# Side-chain swaps in a nanobody against an ABM domain protein

The target was an ABM domain-containing protein from Alteromonadaceae, possibly a single domain of the full protein.

Target sequence: MCTTTIEMVSYRLKAGISIEDLRATHSAVNNFCLAQPGFLYRSISQDEHQTWFDVVYWKTMDDAKAAGEAFMQSNIGQILVNLIDNTTMQMRHMLADAEAYPQMLAIYANHGTSETPGL

Starting nanobody sequence: EVQLQASGGGLVQAGGSLRLSCAASGRTSNIVAMAWFRQAPGKEREFVTAIDLFGVISSYTDSVKGRFTISRDNAKNTVYLEMNSLKPEDTAVYYCATSEKWKSGKYIREGDFDYWGQGTQVTVSS

Computed backbone of the complex, before any changes:
Amino acid sequence: MCTTTIEMVSYRLKAGISIEDLRATHSAVNNFCLAQPGFLYRSISQDEHQTWFDVVYWKTMDDAKAAGEAFMQSNIGQILVNLIDNTTMQMRHMLADAEAYPQMLAIYANHGTSETPGL
Amino acid sequence: EVQLQASGGGLVQAGGSLRLSCAASGRTSNIVAMAWFRQAPGKEREFVTAIDLFGVISSYTDSVKGRFTISRDNAKNTVYLEMNSLKPEDTAVYYCATSEKWKSGKYIREGDFDYWGQGTQVTVSS
Repeated sequence: MCTTTIEMVSYRLKAGISIEDLRATHSAVNNFCLAQPGFLYRSISQDEHQTWFDVVYWKTMDDAKAAGEAFMQSNIGQILVNLIDNTTMQMRHMLADAEAYPQMLAIYANHGTSETPGL
Repeated sequence: EVQLQASGGGLVQAGGSLRLSCAASGRTSNIVAMAWFRQAPGKEREFVTAIDLFGVISSYTDSVKGRFTISRDNAKNTVYLEMNSLKPEDTAVYYCATSEKWKSGKYIREGDFDYWGQGTQVTVSS
């Protein structure tokens, strides 16, 4: 039985790195994810403490782990890692225990394909 | 300008366990990869294992697979090596190292790492 895997990465930016520097990576990271087997959905957000949360949904744990390995070898992976304060970085892989979707999303998701918001 | 302090070595009987720690200080926000190497008497320093920022493990040298486990704590800037089922052949000085770049796979070499600890001695007696 394969359940959706949720990958959550959190971090703060290095001193001197602007929000615009990070935002400049969103399109390239989205494109990287869209090319990976098993990619479902990505959302990157910031909380009130200036911590960023990059949350990615994968079909399986193996898909998430393979994508992480490929990301660290990629040009966009190196660019992103250079923007973050590595002492603040945390990552978790979680198994979805329950999910709910509006009926309209179910109509669009015929084969489990998801589109990345905003490029 | 990263300083590395390894600890946790010592004398242990074959079959025993040790846990090594290596704490980084200085300009640690750029550390991407952390690794363990070891050097047995009369031998060249050899790669043992490495871990990246996201906790992805590069590989383990064949002689330690299933017995050694690497982990890291990014908030403490510390890498660990849990060593179980120790053998006399594991006797070596163990070095931690860091890099600001990630290089995965089986071709990880000393030259891929920027900063090095002074090492901690592990001695396994029968």

The site on the target was mostly helical, including G68, E69, M72, Q73, G77, Q78, V81, N86 and T87. It also took in strand residue M91 and loop residues such as K14, S74, D85 and M89.

All structures and effects came from computed assessments of the interface, with no experiment behind them. Each step altered the best design so far, the incumbent, and was compared with it. Positions were numbered sequentially along each chain, without an antibody scheme.

## Step 1: S to N at position 29, L to I at 53, F to G at 54, S to R at 104

These swaps, spread over all three CDR loops, were a predicted loss. Neither the starting nanobody nor the variant could be placed reliably on the target, so no contacts explained the difference.

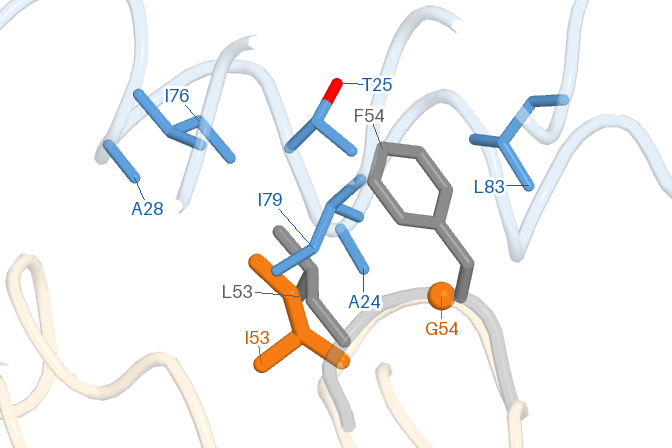
The swaps at 53 (L to I) and 54 (F to G), with the old binder overlaid on the new pose, old side chains gray, new ones orange, and target residues including I76, I79 and L83 blue. In every panel, a dashed line is a polar contact in that particular model; some don't hold up in repeat predictions, and the text doesn't count them.

## Step 2: N to S at position 30, V to I at 32, F to R at 54, S to D at 104

With these four swaps, the nanobody was expected to be a stronger binder, and it became the incumbent. It now had a well-defined pose. In CDR1, S30 hydrogen-bonded to target K14 and I32 rested against target V81. In CDR3, D104 met target Q73.

R54, in CDR2, formed a salt bridge with target E69, hydrogen-bonded to the backbone of target G68, and lay against target M72, M89 and M91. Arginine seemed suited to this spot, with a long aliphatic stem for the methionines and a charged tip for the polar groups. This step alone could not divide the credit among the swaps.

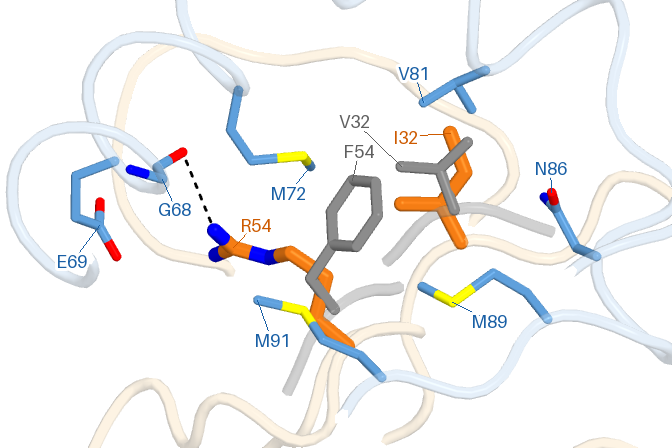
F to R at position 54 and V to I at 32, with target residues including E69, M72, V81 and M89.

## Step 3: S to G at position 29, S to H at 30, L to T at 53, G to S at 105

This combination brought a large predicted loss. In the incumbent, S29 touched target D85 and shared a backbone hydrogen bond with target N86, S30 bonded to target K14, and L53 sat against target N86 and M89. Binder G105 had no stable partner. The variant had no dependable placement, and no single swap could be blamed.

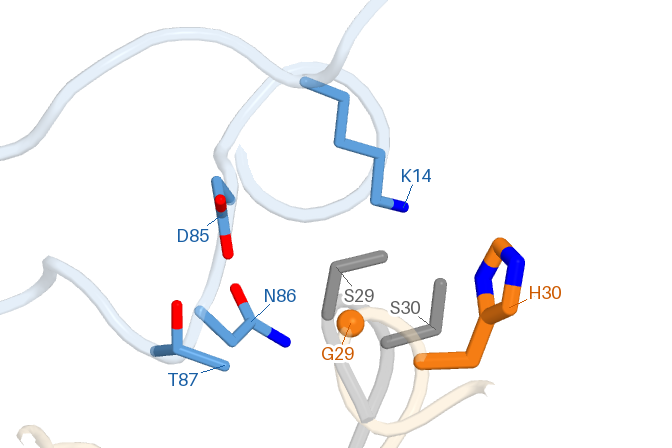
S to G at position 29 and S to H at 30, overlaid on the earlier pose beside target K14, D85, N86 and T87.

## Step 4: R to Q at position 54

Glutamine at 54 made the nanobody far less likely to bind, by the model. Arginine had engaged target G68, E69 and the methionine cluster, and without it the pose became uncertain. Glutamine is shorter and neutral, so it could not supply the salt bridge and probably covered less of the methionines.

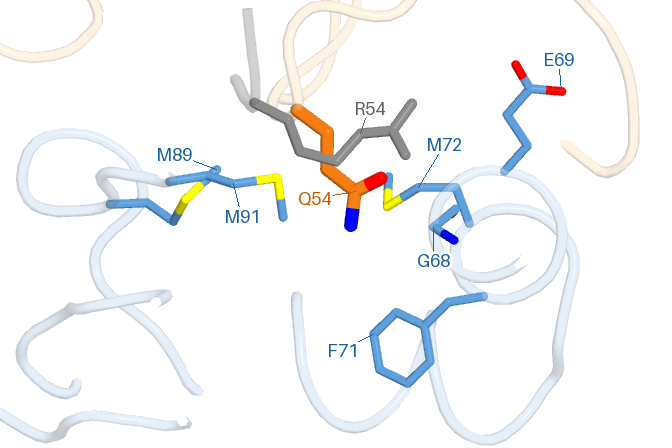
R to Q at position 54, with target G68, E69, F71, M72, M89 and M91.

## Step 5: W to A at position 102

The alanine variant was expected to be a weaker binder. W102, in CDR3, had covered target M72, G77, Q78 and V81 and hydrogen-bonded to the M72 backbone. With alanine, no reliable pose remained, suggesting that the broad indole ring helped seat the loop on this helical surface.

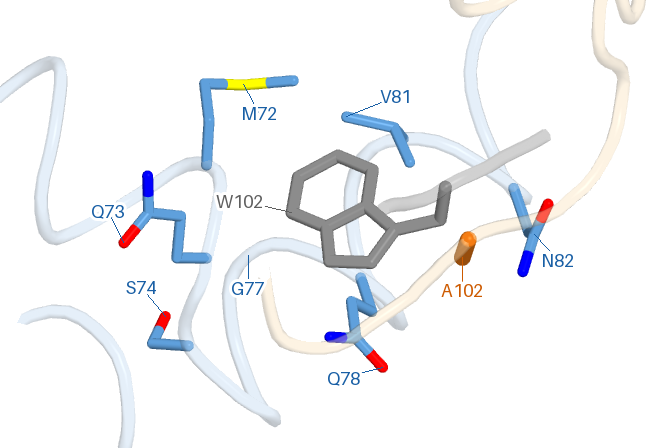
W to A at position 102, with target residues including M72, G77, Q78 and V81.

## Step 6: S to Y at position 29

Swapping in tyrosine gave a large predicted loss. Serine had sat against target D85, its backbone bonded to that of target N86, whereas the variant's position on the target was unresolved. Such a close approach of two backbones may have left little room for a ring.

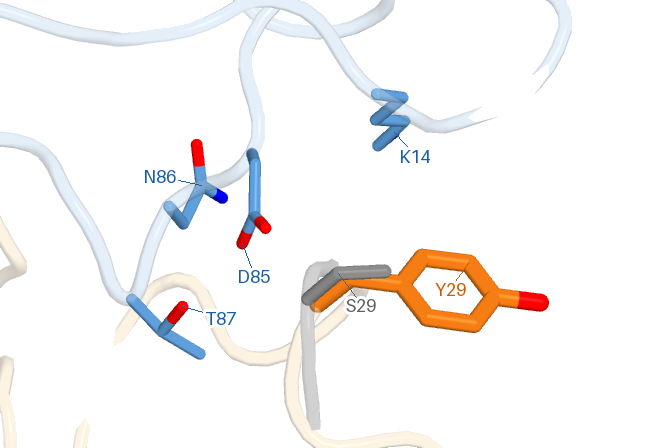
S to Y at position 29, overlaid on the earlier pose near target K14, D85, N86 and T87.

## Step 7: S to W at position 29

With tryptophan at the same position, the design was expected to be a much weaker binder. Serine's contacts with target D85 and N86 again gave way to an undefined pose. Together, the two aromatic swaps suggested that this part of CDR1 tolerated bulk poorly.

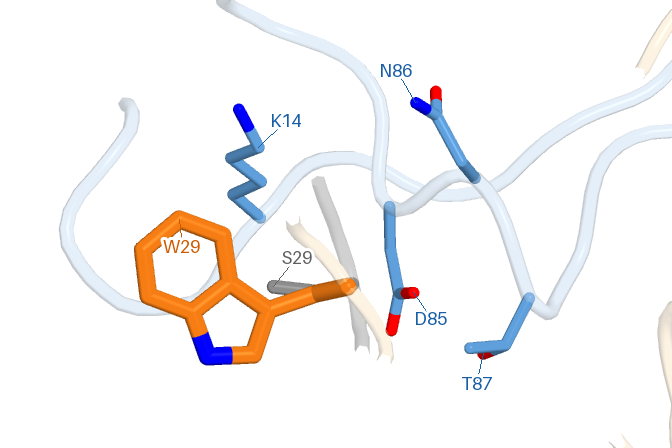
S to W at position 29, superimposed on the earlier pose with target K14, D85, N86 and T87.

## Step 8: I to P at position 57

Proline at 57 was a predicted gain and was carried forward. Neither residue made lasting contact with the target, but the interface shifted elsewhere. Binder L53 reached target M72 and V81, and the backbone of binder S29 gained a hydrogen bond to target N86. Meanwhile, W102 lost its bond to the target M72 backbone and its packing against target G77 and Q78. Proline restricts backbone motion and may have held CDR2 in a shape that presented L53 better.

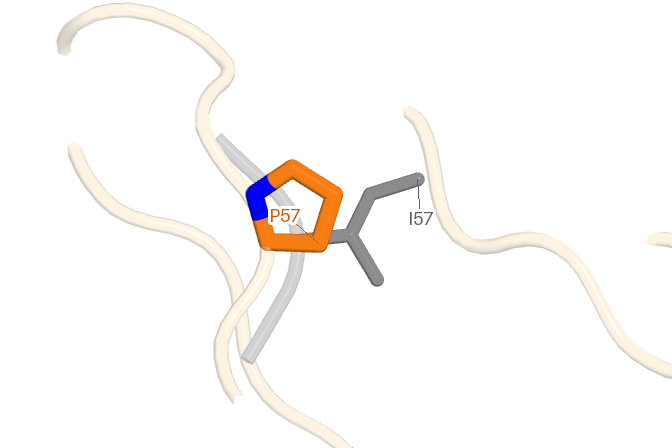
I to P at position 57, with no target residue near enough to be drawn.

## Step 9: F to Y at position 113

By the model, the tyrosine variant was more likely to bind, and it replaced the incumbent. This CDR3 position had no consistent target contact before or after. However, W102 gained packing against target G77, Q78 and V81. The added hydroxyl may have steadied the loop from within, although the contacts did not show how.

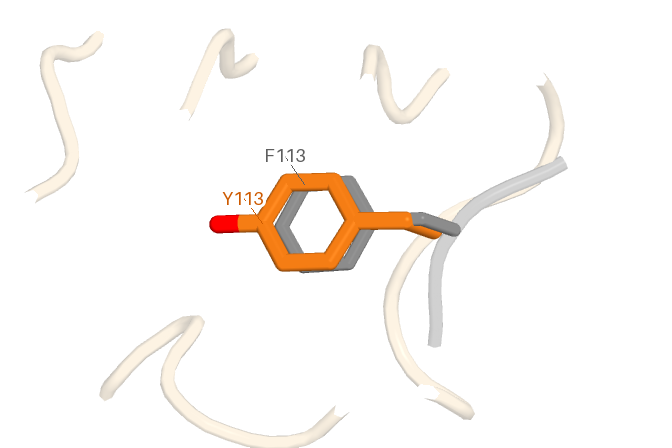
F to Y at position 113, with no target residue within drawing range.

## Step 10: W to M at position 102

A predicted loss followed the swap to methionine. Like tryptophan, it touched target M72, G77, Q78 and V81, though binder R54 lost contact with target M89. A thin, flexible side chain could evidently reach the same partners, but probably covered them less fully than a rigid ring.

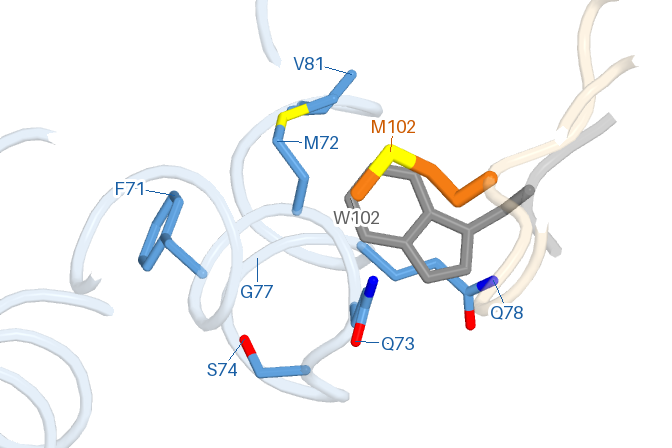
W to M at position 102, with target residues including M72, G77, Q78 and V81.

## Step 11: T to Q at position 28, L to Q at 53, R to M at 54, W to Q at 102

These swaps left the design far less likely to bind, by the model. Binder T28 had only grazed target T87, but L53, R54 and W102 had surrounded target M72 and covered the nonpolar surface next to it. No trustworthy pose survived. Polar amides at 53 and 102 and the missing charged tip at 54 were all plausible causes, and this step could not separate them.

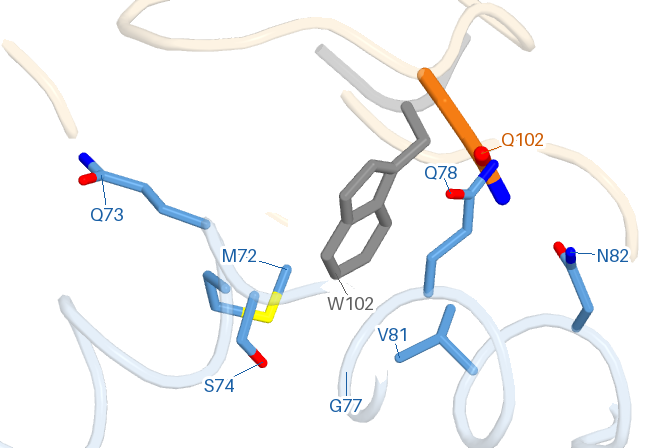
W to Q at position 102, overlaid on the earlier pose with target residues including M72, G77, Q78 and V81.

## Step 12: D to E at position 52

Lengthening aspartate to glutamate produced a large predicted loss. Binder D52 had only brushed target M72, yet the variant could not be placed with confidence. That faint contact did not explain so large an effect. Perhaps the shorter side chain helped shape the CDR2 turn carrying L53 and R54.

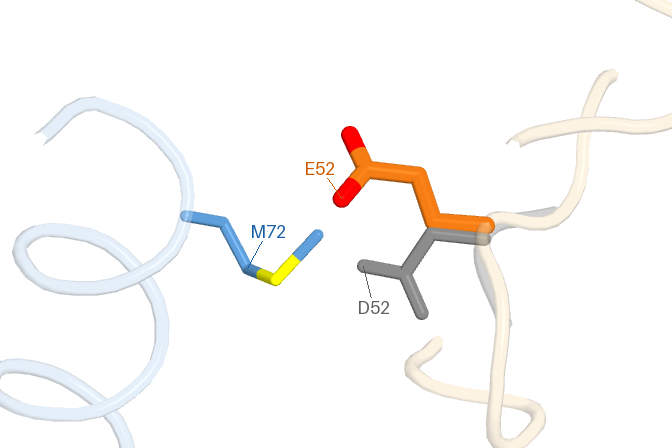
D to E at position 52, overlaid on the earlier pose next to target M72.

## Step 13: D to F at position 104

The phenylalanine variant was expected to be a stronger binder and became the incumbent. By this stage aspartate made only marginal contact with target Q73, whereas the ring lay against both target Q73 and S74. The larger packing surface probably helped, as may the removal of a charge with no evident partner.

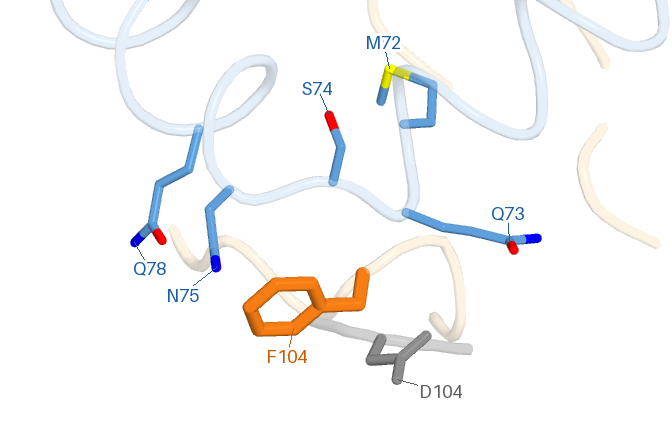
D to F at position 104, with target M72, Q73, S74, N75 and Q78.

## Step 14: G to F at position 105

Phenylalanine at the neighbouring position was a predicted loss. In the incumbent, the G105 backbone hydrogen-bonded to that of target M72, while F105 found no lasting partner. Glycine can adopt backbone angles that other residues disfavor, and CDR3 may have needed that freedom to make the bond.

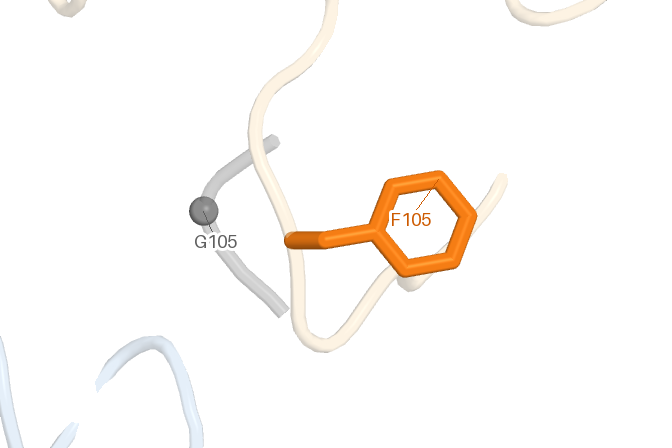
G to F at position 105, with the old binder overlaid on the new pose and no target residue close enough to be drawn.

## Step 15: R to F at position 54

Restoring the original phenylalanine gave a design expected to be a much weaker binder. The ring still met target M72, M89 and M91 and also reached target V9, but the salt bridge to target E69 and the bond to target G68 were gone. Elsewhere, L53 left target M72, and framework residue N74 lost its bond to the target N86 backbone.

This reversal isolated one swap from step 2, albeit in a later design. With step 4, it suggested that neither nonpolar packing nor a neutral polar group could replace arginine's combination of reach and charge.

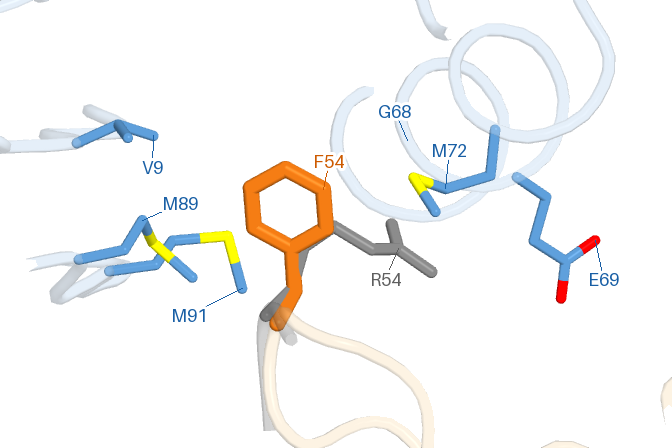
R to F at position 54, with target V9, G68, E69, M72, M89 and M91.

## Step 16: I to Y at position 32

Tyrosine at 32 made binding far less likely, by the model. It kept isoleucine's contact with target V81 and added a hydrogen bond to target K14, while binder N74 gained packing against target N86. However, L53 lost target M72 and W102 lost target G77. The bulkier ring may have nudged both residues out of place, at a cost the new contacts did not repay.

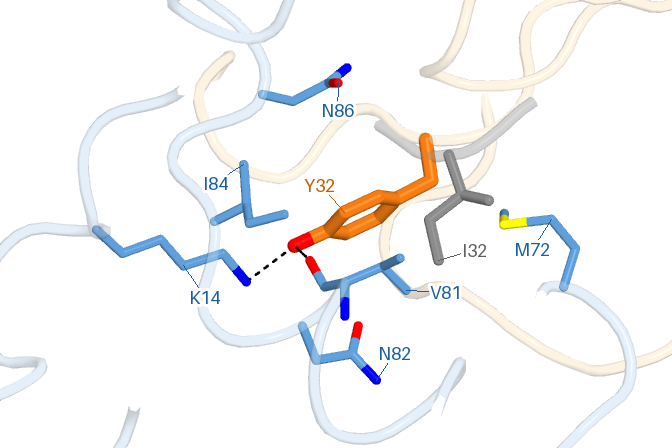
I to Y at position 32, with target residues including K14, M72, V81 and N86.

## The resulting design

The best design was the incumbent from step 13. It carried S30, I32 and R54 from step 2, P57 from step 8, Y113 from step 9 and F104 from step 13. It had a confidently modelled interface and was expected to be a far stronger binder than the start.

Final sequence: EVQLQASGGGLVQAGGSLRLSCAASGRTSSIIAMAWFRQAPGKEREFVTAIDLRGVPSSYTDSVKGRFTISRDNAKNTVYLEMNSLKPEDTAVYYCATSEKWKFGKYIREGDYDYWGQGTQVTVSS

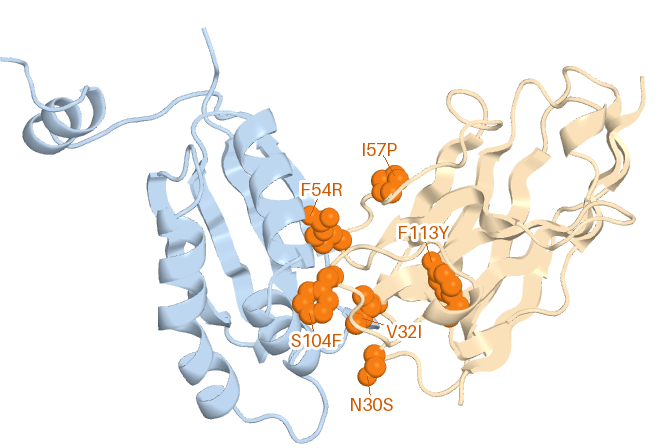
The whole final complex, with the target pale blue, the binder pale orange, and side chains that differ from the start as orange spheres.

## What this target wants from a binder

The predictions favored a binder that closed around target M72 and the nearby V81, M89 and M91. At binder position 54 they favored arginine, which lay along the methionines while reaching target E69 and the G68 backbone. At 102 they favored tryptophan's broad ring, and at 104 a phenylalanine against target Q73 and S74. Aliphatic side chains at 32 and 53 completed the nonpolar surface, although L53 was never swapped alone.

Around this core, the favored design used small residues and hydrogen bonds: binder S29 to target N86, S30 to target K14, G105 to target M72, and framework N74 to the target backbone at N86 and M89. Binder P57 and Y113 were preferred without steady target contact, possibly because they supported the loops.

The predictions argued against aromatic bulk at binder positions 29, 32 and 105, a neutral residue at 54, a smaller one at 102, and even the conservative swap of D to E at position 52.